# A nanobody against the helix and strands of a BolA family protein

This site posed a problem of mixed chemistry. A helix presented nonpolar and aromatic side chains among charged ones, while the neighboring strands and loops were rich in histidine. A binder had to cover the greasy patches without stranding the polar groups between them.

The target was a BolA family protein from an unclassified Polynucleobacter: MDTSNSTSRNGRIDKYEVALKQALPIDSLKIEDESHLHAGHVGAQGGAGHYRIFIKTPAFNGLTRVQQHRLVYDALSAWMPDEIHALAIVIQ

The starting nanobody was: EVQLQESGGGLVQAGGSLRLSCAASGSSIKDMNVGWYRQAPGKQREVVAVIYLGGIIKYVDSVKGRFTISRDNAKNTVYLQMNSLKPEDTAVYYCNVEDPLSDFYSEWGKGTLVTVSS

Co-folded model of the target and the binder:
């Protein structure tokens, strides 16, 4: 059984990816945990993290940046704010 | 840049109400995530309520049904209506904005003290 490291962090990303794929038609998706870059941030004191999401989806076609963010937030809302303090969404 | 100024804190009896305001200047906050956090003596700062871009609103369980977060984009202001206050609500309350379009840009207010007496 190989759990290379940071299993709790990998477990978080896996379920976020599942939720996004269940909510949106995904052409490509990558989620990076950037929490180590923000460890002193007040909003992260409860273990909530900073995540960067690289995403391409036809669901974004014709939407503003605000509307695109809404779709991602809706999909991940179950973990906001407890696990997800902040998201950076990179639209591809 | 955004600057935030909280107001409306003070001393109130248990069961009472307060309304906190957070006036933003420098830039519009209409497209930002906005929230209220609090820090009690000897404790870490905790989330109280957040309005996310797109209108999703989240509360910590201990305030659900008693506190209401709202925003007035025309006044560039965020509010926290605090009803049925309890001594455990005593804390410094901080306004926060986070710009989801600007790579983790975030600003905090200086805080307003709320003291709830029994």
């Amino acid at each position: 059984m190989d759990t290379s490291n940071s299993t709790s962090r990998n477990g978080r990303i896996d379920k976020y990816e599942v939720a996004l794929k269940q909510a949106l038609p995904i052409d490509s998706l990558k989620i990076e945990d950037e929490s180590h870059l923000h460890a002193g941030h007040v909003g992260a004191q409860g273990g909530a993290g900073h995540y960067r999401i690289f995403i391409k989806t036809p669901a974004f076609n014709g939407l503003t940046r605000v509307q695109q963010h809404r779709l991602v937030y809706d999909a991940l809302s179950a973990w906001m704010p407890d696990e997800i303090h902040a998201l950076a969404i990179v639209i591809q | 840049e955004v600057q935030l100024q909280e107001s409306g804190g003070g001393l109130v009896q248990a069961g009472g109400s307060l309304r906190l305001s957070c006036a933003a200047s420098g830039s519009s906050i209409k497209d930002m995530n906005v929230g209220w956090y609090r820090q009690a003596p000897g404790k870490q700062r905790e989330v109280v309520a957040v309005i996310y871009l797109g209108g999703i609103i989240k509360y910590v369980d201990s305030v659900k049904g008693r506190f209401t977060i709202s925003r007035d984009n025309a006044k560039n202001t965020v509010y926290l209506q605090m009803n049925s206050l309890k001594p455990e609500d005593t804390a410094v309350y901080y306004c926060n904005v986070e710009d989801p379009l600007s790579d983790f840009y975030s600003e905090w207010g200086k805080g307003t003290l709320v003291t709830v007496s029994s």

Residues are numbered sequentially along each chain, not by an antibody scheme. All structures and binding outcomes were computed, and none was checked by experiment. Each variant was made from the best design so far, called the template, and compared with it.

## The CDR2 and CDR3 loops

Changing binder Leu53 to Val and Ile56 to Glu was predicted to destabilize the complex severely. Leu53 had rested against target Val66, His69 and Tyr73, and Ile56 against Tyr73, Asp74 and Ser77. The variant could not be placed reliably. Shortening one side chain and putting a carboxylate near target Asp74 were both plausible causes.

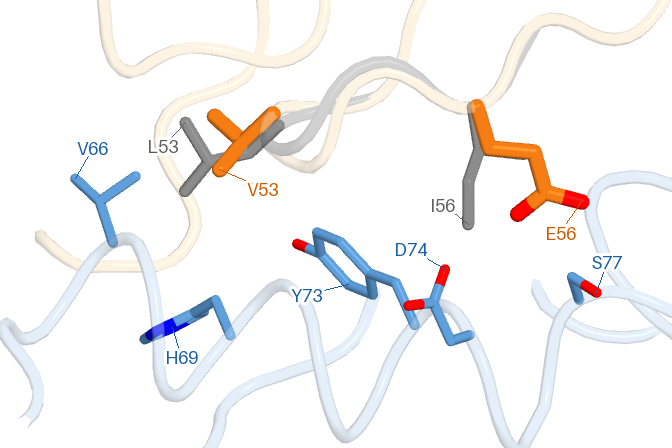
Binder Leu53 to Val and Ile56 to Glu, laid onto the template's pose near target Val66, His69, Tyr73 and Asp74, with old side chains gray, new ones orange and target residues blue. Throughout, dashed lines are the polar contacts of just the one model drawn; the text counts only contacts that most of the models share.

With binder Tyr52 changed to Phe and Glu98 to Ile, the variant was expected to be a far weaker binder. Tyr52 had lain against target Tyr73 and Met80, while Glu98 only grazed Ala86 and Leu87. Both changes removed polar groups, but no dependable binding mode emerged to show which mattered.

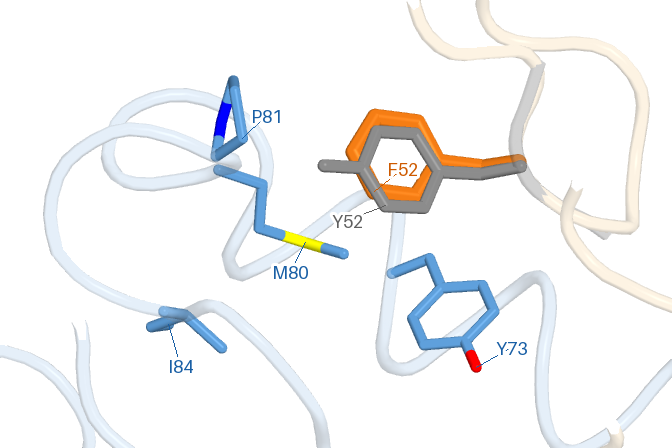
Binder Tyr52 to Phe, overlaid on the template's pose beside target Tyr73, Met80, Pro81 and Ile84.

Binder Lys58 to Tyr, paired with Pro100 to His, was computed to be highly unfavorable. Lys58 had hydrogen-bonded to the backbone of target Ser77 and touched Pro81. Pro100 had met target His69, also through a backbone hydrogen bond. The variant's placement was uncertain, and either new ring may have been too bulky.

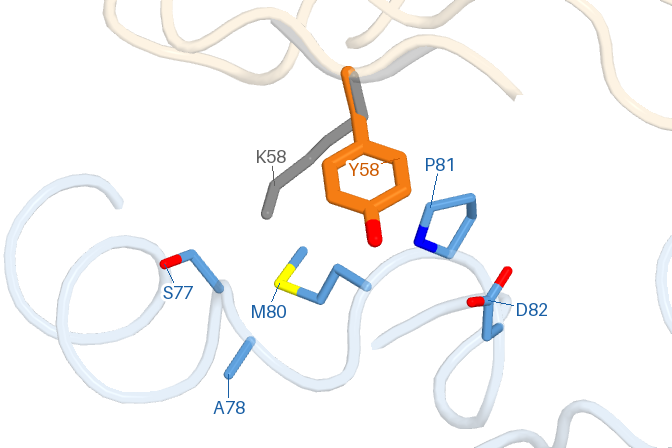
Binder Lys58 to Tyr, overlaid on the template's pose near target Ser77, Met80 and Pro81.

## CDR3 beside the histidines

Changing binder Ser106 to Gly was predicted to weaken binding greatly. Serine had only brushed target His41, and glycine made no steady contact. Nearby, binder Phe104 lost target His38, His50 and Ala86, although binder Tyr37 and Tyr105 picked up His85 and His38, respectively. Glycine's flexibility may have loosened the loop that positioned Phe104.

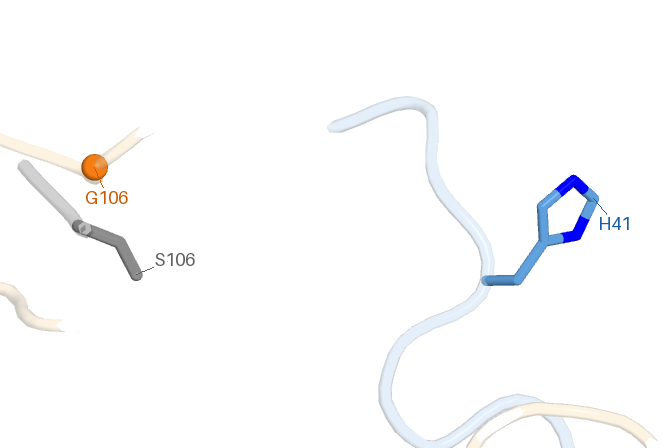
Binder Ser106 to Gly, with target His41.

Combining binder Pro100 to Lys with Ser106 to Gly was also predicted to destabilize the complex sharply. No credible arrangement replaced the one that had held Pro100 against target His69. Because the glycine had been damaging alone, the lysine could not be judged separately.

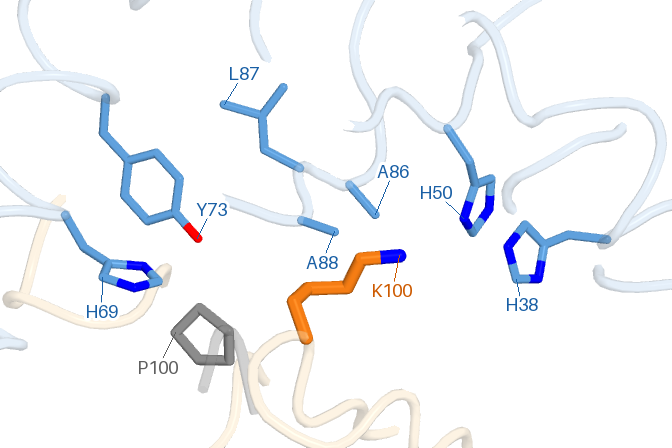
Binder Pro100 to Lys, among target His50, His69, Tyr73 and Leu87.

## CDR2 along the helix

Binder Ile56 to Leu was predicted to strengthen binding, and this variant became the template. Leucine kept target Tyr73 but exchanged Asp74 and Ser77 for Arg70. Branching farther from the backbone, it may have suited the hydrocarbon part of that arginine. Elsewhere, binder Glu98 gained target Ala86, Lys58 lost its side-on contact with Ser77, and Pro100 lost its hydrogen bond to His69.

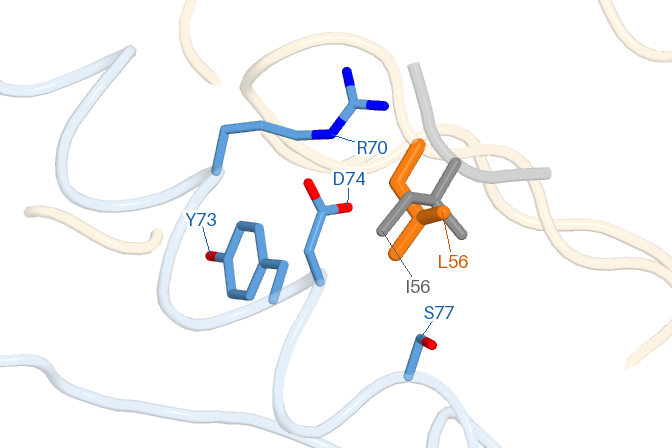
Binder Ile56 to Leu, with target Arg70, Tyr73, Asp74 and Ser77.

Replacing binder Gly55 with Leu was computed to be strongly unfavorable. Like glycine, leucine scarcely reached target Arg70, but the nanobody shifted. Binder Leu56 lost Arg70, Glu98 lost Ala86, and Asn33 lost its hydrogen bond to Tyr73. The loop may have needed a backbone shape that glycine adopts more easily.

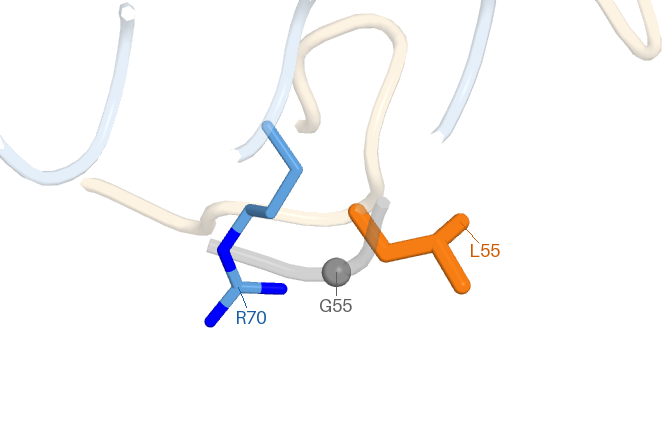
Binder Gly55 to Leu, with target Arg70.

Changing binder Leu53 to Ile and Leu101 to Met gave what was expected to be a stronger binder, and both were carried forward. Ile53 added target Tyr73 to Val66 and His69, and Met101 added Arg65 to His69. Binder Asp31 reached Val66, and Glu98 traded Ala86 for hydrogen bonds to His50 and His85. Binder Asn33 lost its bond to Tyr73, and Lys58 left Pro81. Fuller coverage of the helix may have helped, though neither change was tested alone.

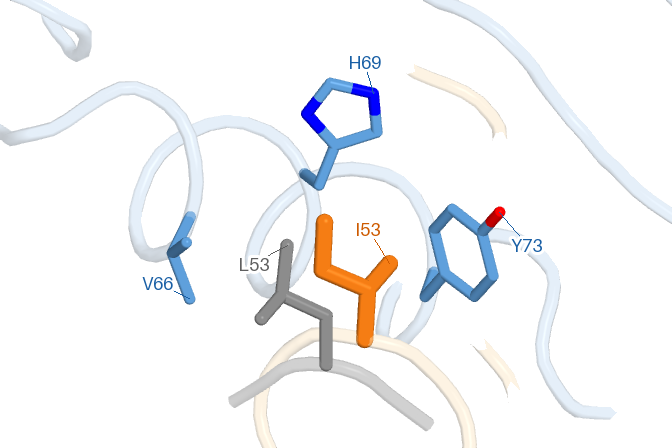
Binder Leu53 to Ile, with target Val66, His69 and Tyr73.

## Between the helix and the strands

Binder Pro100 to Arg was predicted to weaken binding drastically. Proline had been nestled against target His69 and Ala88, whereas the arginine variant found no convincing fit. Together with the histidine and lysine variants, this suggested little room for a large polar side chain.

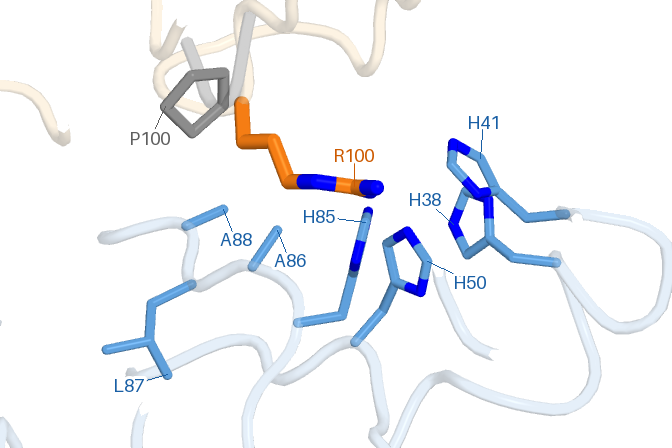
Binder Pro100 to Arg, overlaid on the template's pose near target His50, His85, Leu87 and Ala88.

Returning binder Ile53 to Leu while changing Ser106 to Asp left predicted binding about the same, so the template stayed. Leu53 lost target Tyr73, while Asp106 preserved the hydrogen bond that serine by then made to His41. Binder Asn33 and Lys58 regained Tyr73 and Pro81, perhaps offsetting the loss of Asp31's contact with Val66 and Glu98's histidine bonds.

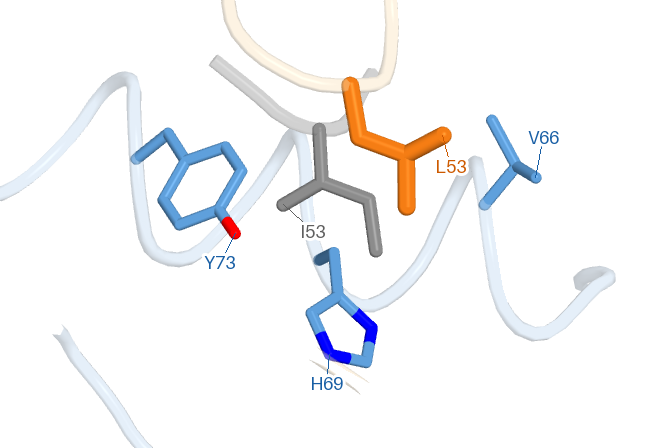
Binder Ile53 to Leu, with target Val66, His69 and Tyr73.

Changing binder Asp103 to Tyr was computed to be very unfavorable. Aspartate had formed a salt bridge with target Arg52. Tyrosine still touched and hydrogen-bonded to that arginine but could not balance its charge, the likely cost. Binder Glu98 also lost its histidine bonds and Leu56 lost Arg70, despite some new contacts elsewhere.

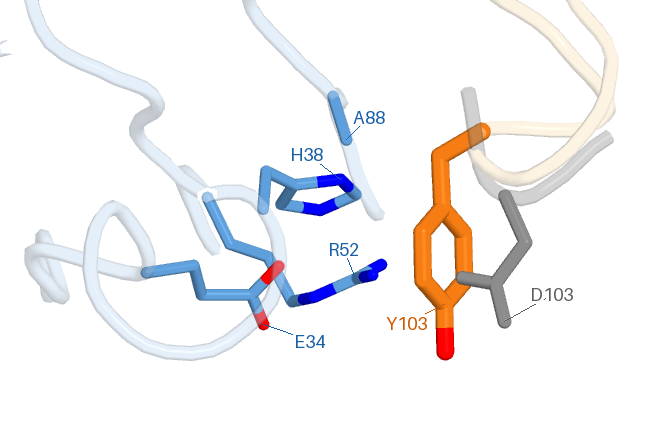
Binder Asp103 to Tyr, with target Glu34, His38, Arg52 and Ala88.

## The helix face and its charged neighbors

Binder Ile53 to Pro, together with Leu56 to Thr, was predicted to destabilize the complex heavily. The old side chains had jointly covered target Val66, His69, Arg70, Tyr73 and Ser77, and the variant had no trustworthy placement. Proline may have distorted the loop, or threonine may have offered too little nonpolar surface.

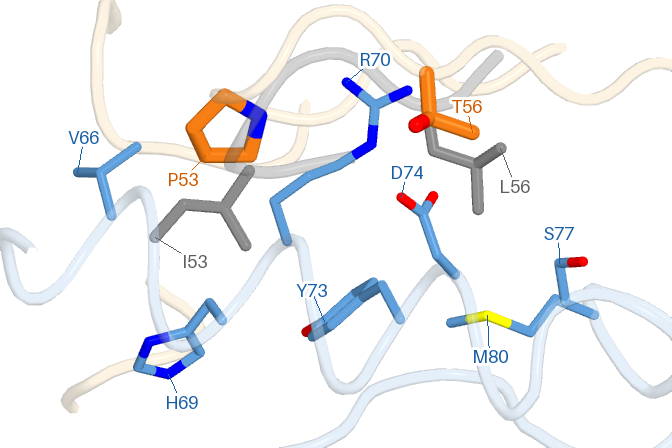
Binder Ile53 to Pro and Leu56 to Thr, overlaid on the template's pose along target Val66, His69, Arg70 and Tyr73.

The variant with binder Tyr52 changed to Asn and Asp103 to Arg was expected to be a much weaker binder. Its position on the target was unresolved. It had given up the ring against target Tyr73 and Met80 and put a positive charge where the partner of target Arg52 had been. Either could have sufficed.

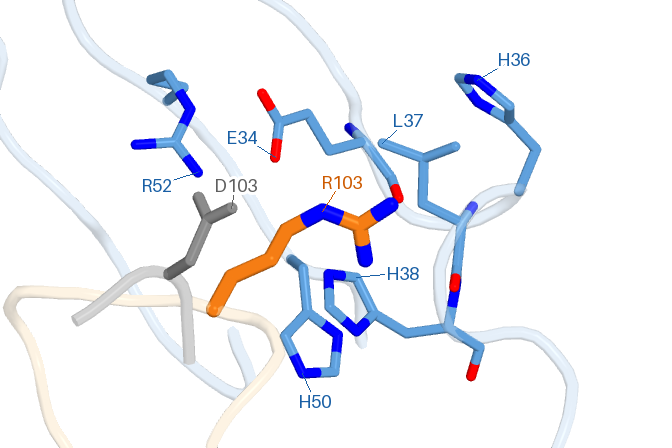
Binder Asp103 to Arg, overlaid on the template's pose near target Glu34, His38 and Arg52.

Binder Gly54 to Glu was predicted to weaken binding substantially. Glutamate kept the backbone hydrogen bond to target Arg70 and added contact with Val66 and Arg70. However, binder Asp31 lost Val66, Glu98 lost His50 and Pro100 lost Ala88, while Asn33 gained Tyr73 and Met101 gained Val66. These exchanges did not clearly explain the decline, though loop strain was possible.

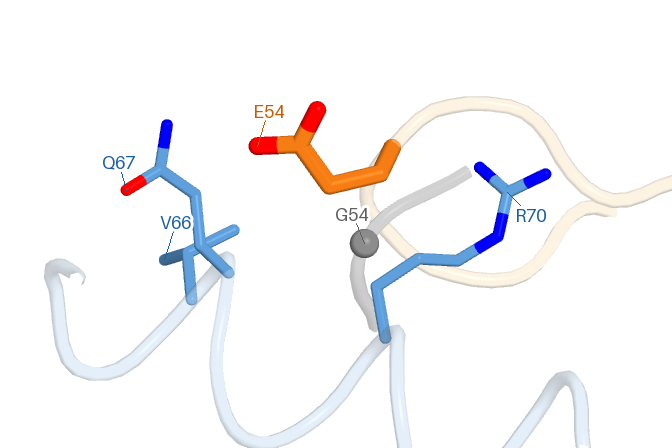
Binder Gly54 to Glu, with target Val66, Gln67 and Arg70.

## Side chains around target Tyr73

Changing binder Pro100 to Val was predicted to stabilize the complex, and the variant became the template. Proline had touched target His69 and Ala88, whereas valine settled against Leu87. Binder Lys58 also regained close contact with Ser77. A compact nonpolar side chain apparently suited this spot better than the larger polar ones.

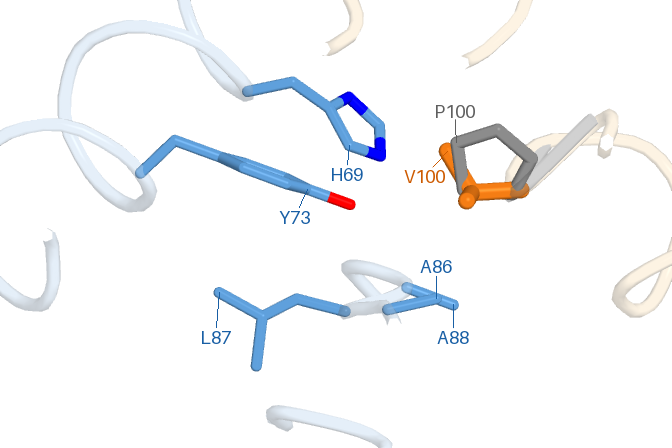
Binder Pro100 to Val, with target His69, Tyr73, Leu87 and Ala88.

Reverting binder Leu56 to Ile was computed to be roughly neutral, and leucine was retained. Isoleucine kept target Arg70 and Tyr73 and swapped Ser77 for Asp74. Both isomers now reached Arg70, which may explain why leucine's earlier advantage did not recur.

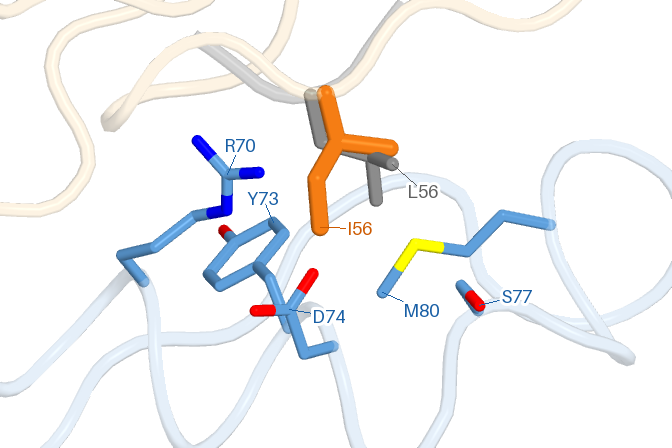
Binder Leu56 to Ile, with target Arg70, Tyr73, Asp74 and Ser77.

## What the predictions favored

The best design carried Leu53 to Ile, Ile56 to Leu, Pro100 to Val and Leu101 to Met. It was expected to be a far stronger binder than the starting nanobody, and its interface was modelled with confidence.

Its sequence was: EVQLQESGGGLVQAGGSLRLSCAASGSSIKDMNVGWYRQAPGKQREVVAVIYIGGLIKYVDSVKGRFTISRDNAKNTVYLQMNSLKPEDTAVYYCNVEDVMSDFYSEWGKGTLVTVSS

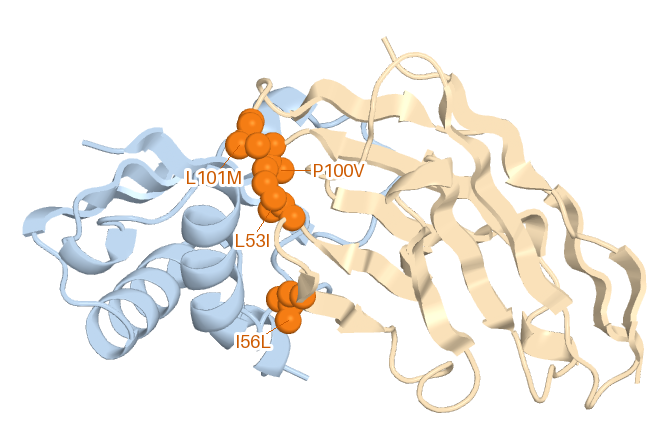
The final complex, with the target pale blue, the binder pale orange and side chains that differ from the start as orange spheres.

Along the target helix, the predictions favored leucine or isoleucine at binder positions 53 and 56, covering Val66, His69, Arg70 and Tyr73, with Met101 also against His69. Binder Tyr52 lay against Tyr73 and Met80, and Lys58 bonded to the Ser77 backbone, though neither was changed alone.

At the strands, they favored a compact nonpolar residue at binder position 100 against target Leu87, and an acid at 103 opposite target Arg52, even with target Glu34 nearby. Binder Phe104 covered target His38, His50 and Ala86 through Ala88. Polar partners served the histidines: binder Glu98 for His50 and His85, and serine or aspartate at 106 for His41.

The predictions argued against replacing the binder's glycines at 54 and 55 with large residues, introducing glycine at 106, placing a large polar side chain at 100, or removing the negative charge at 103.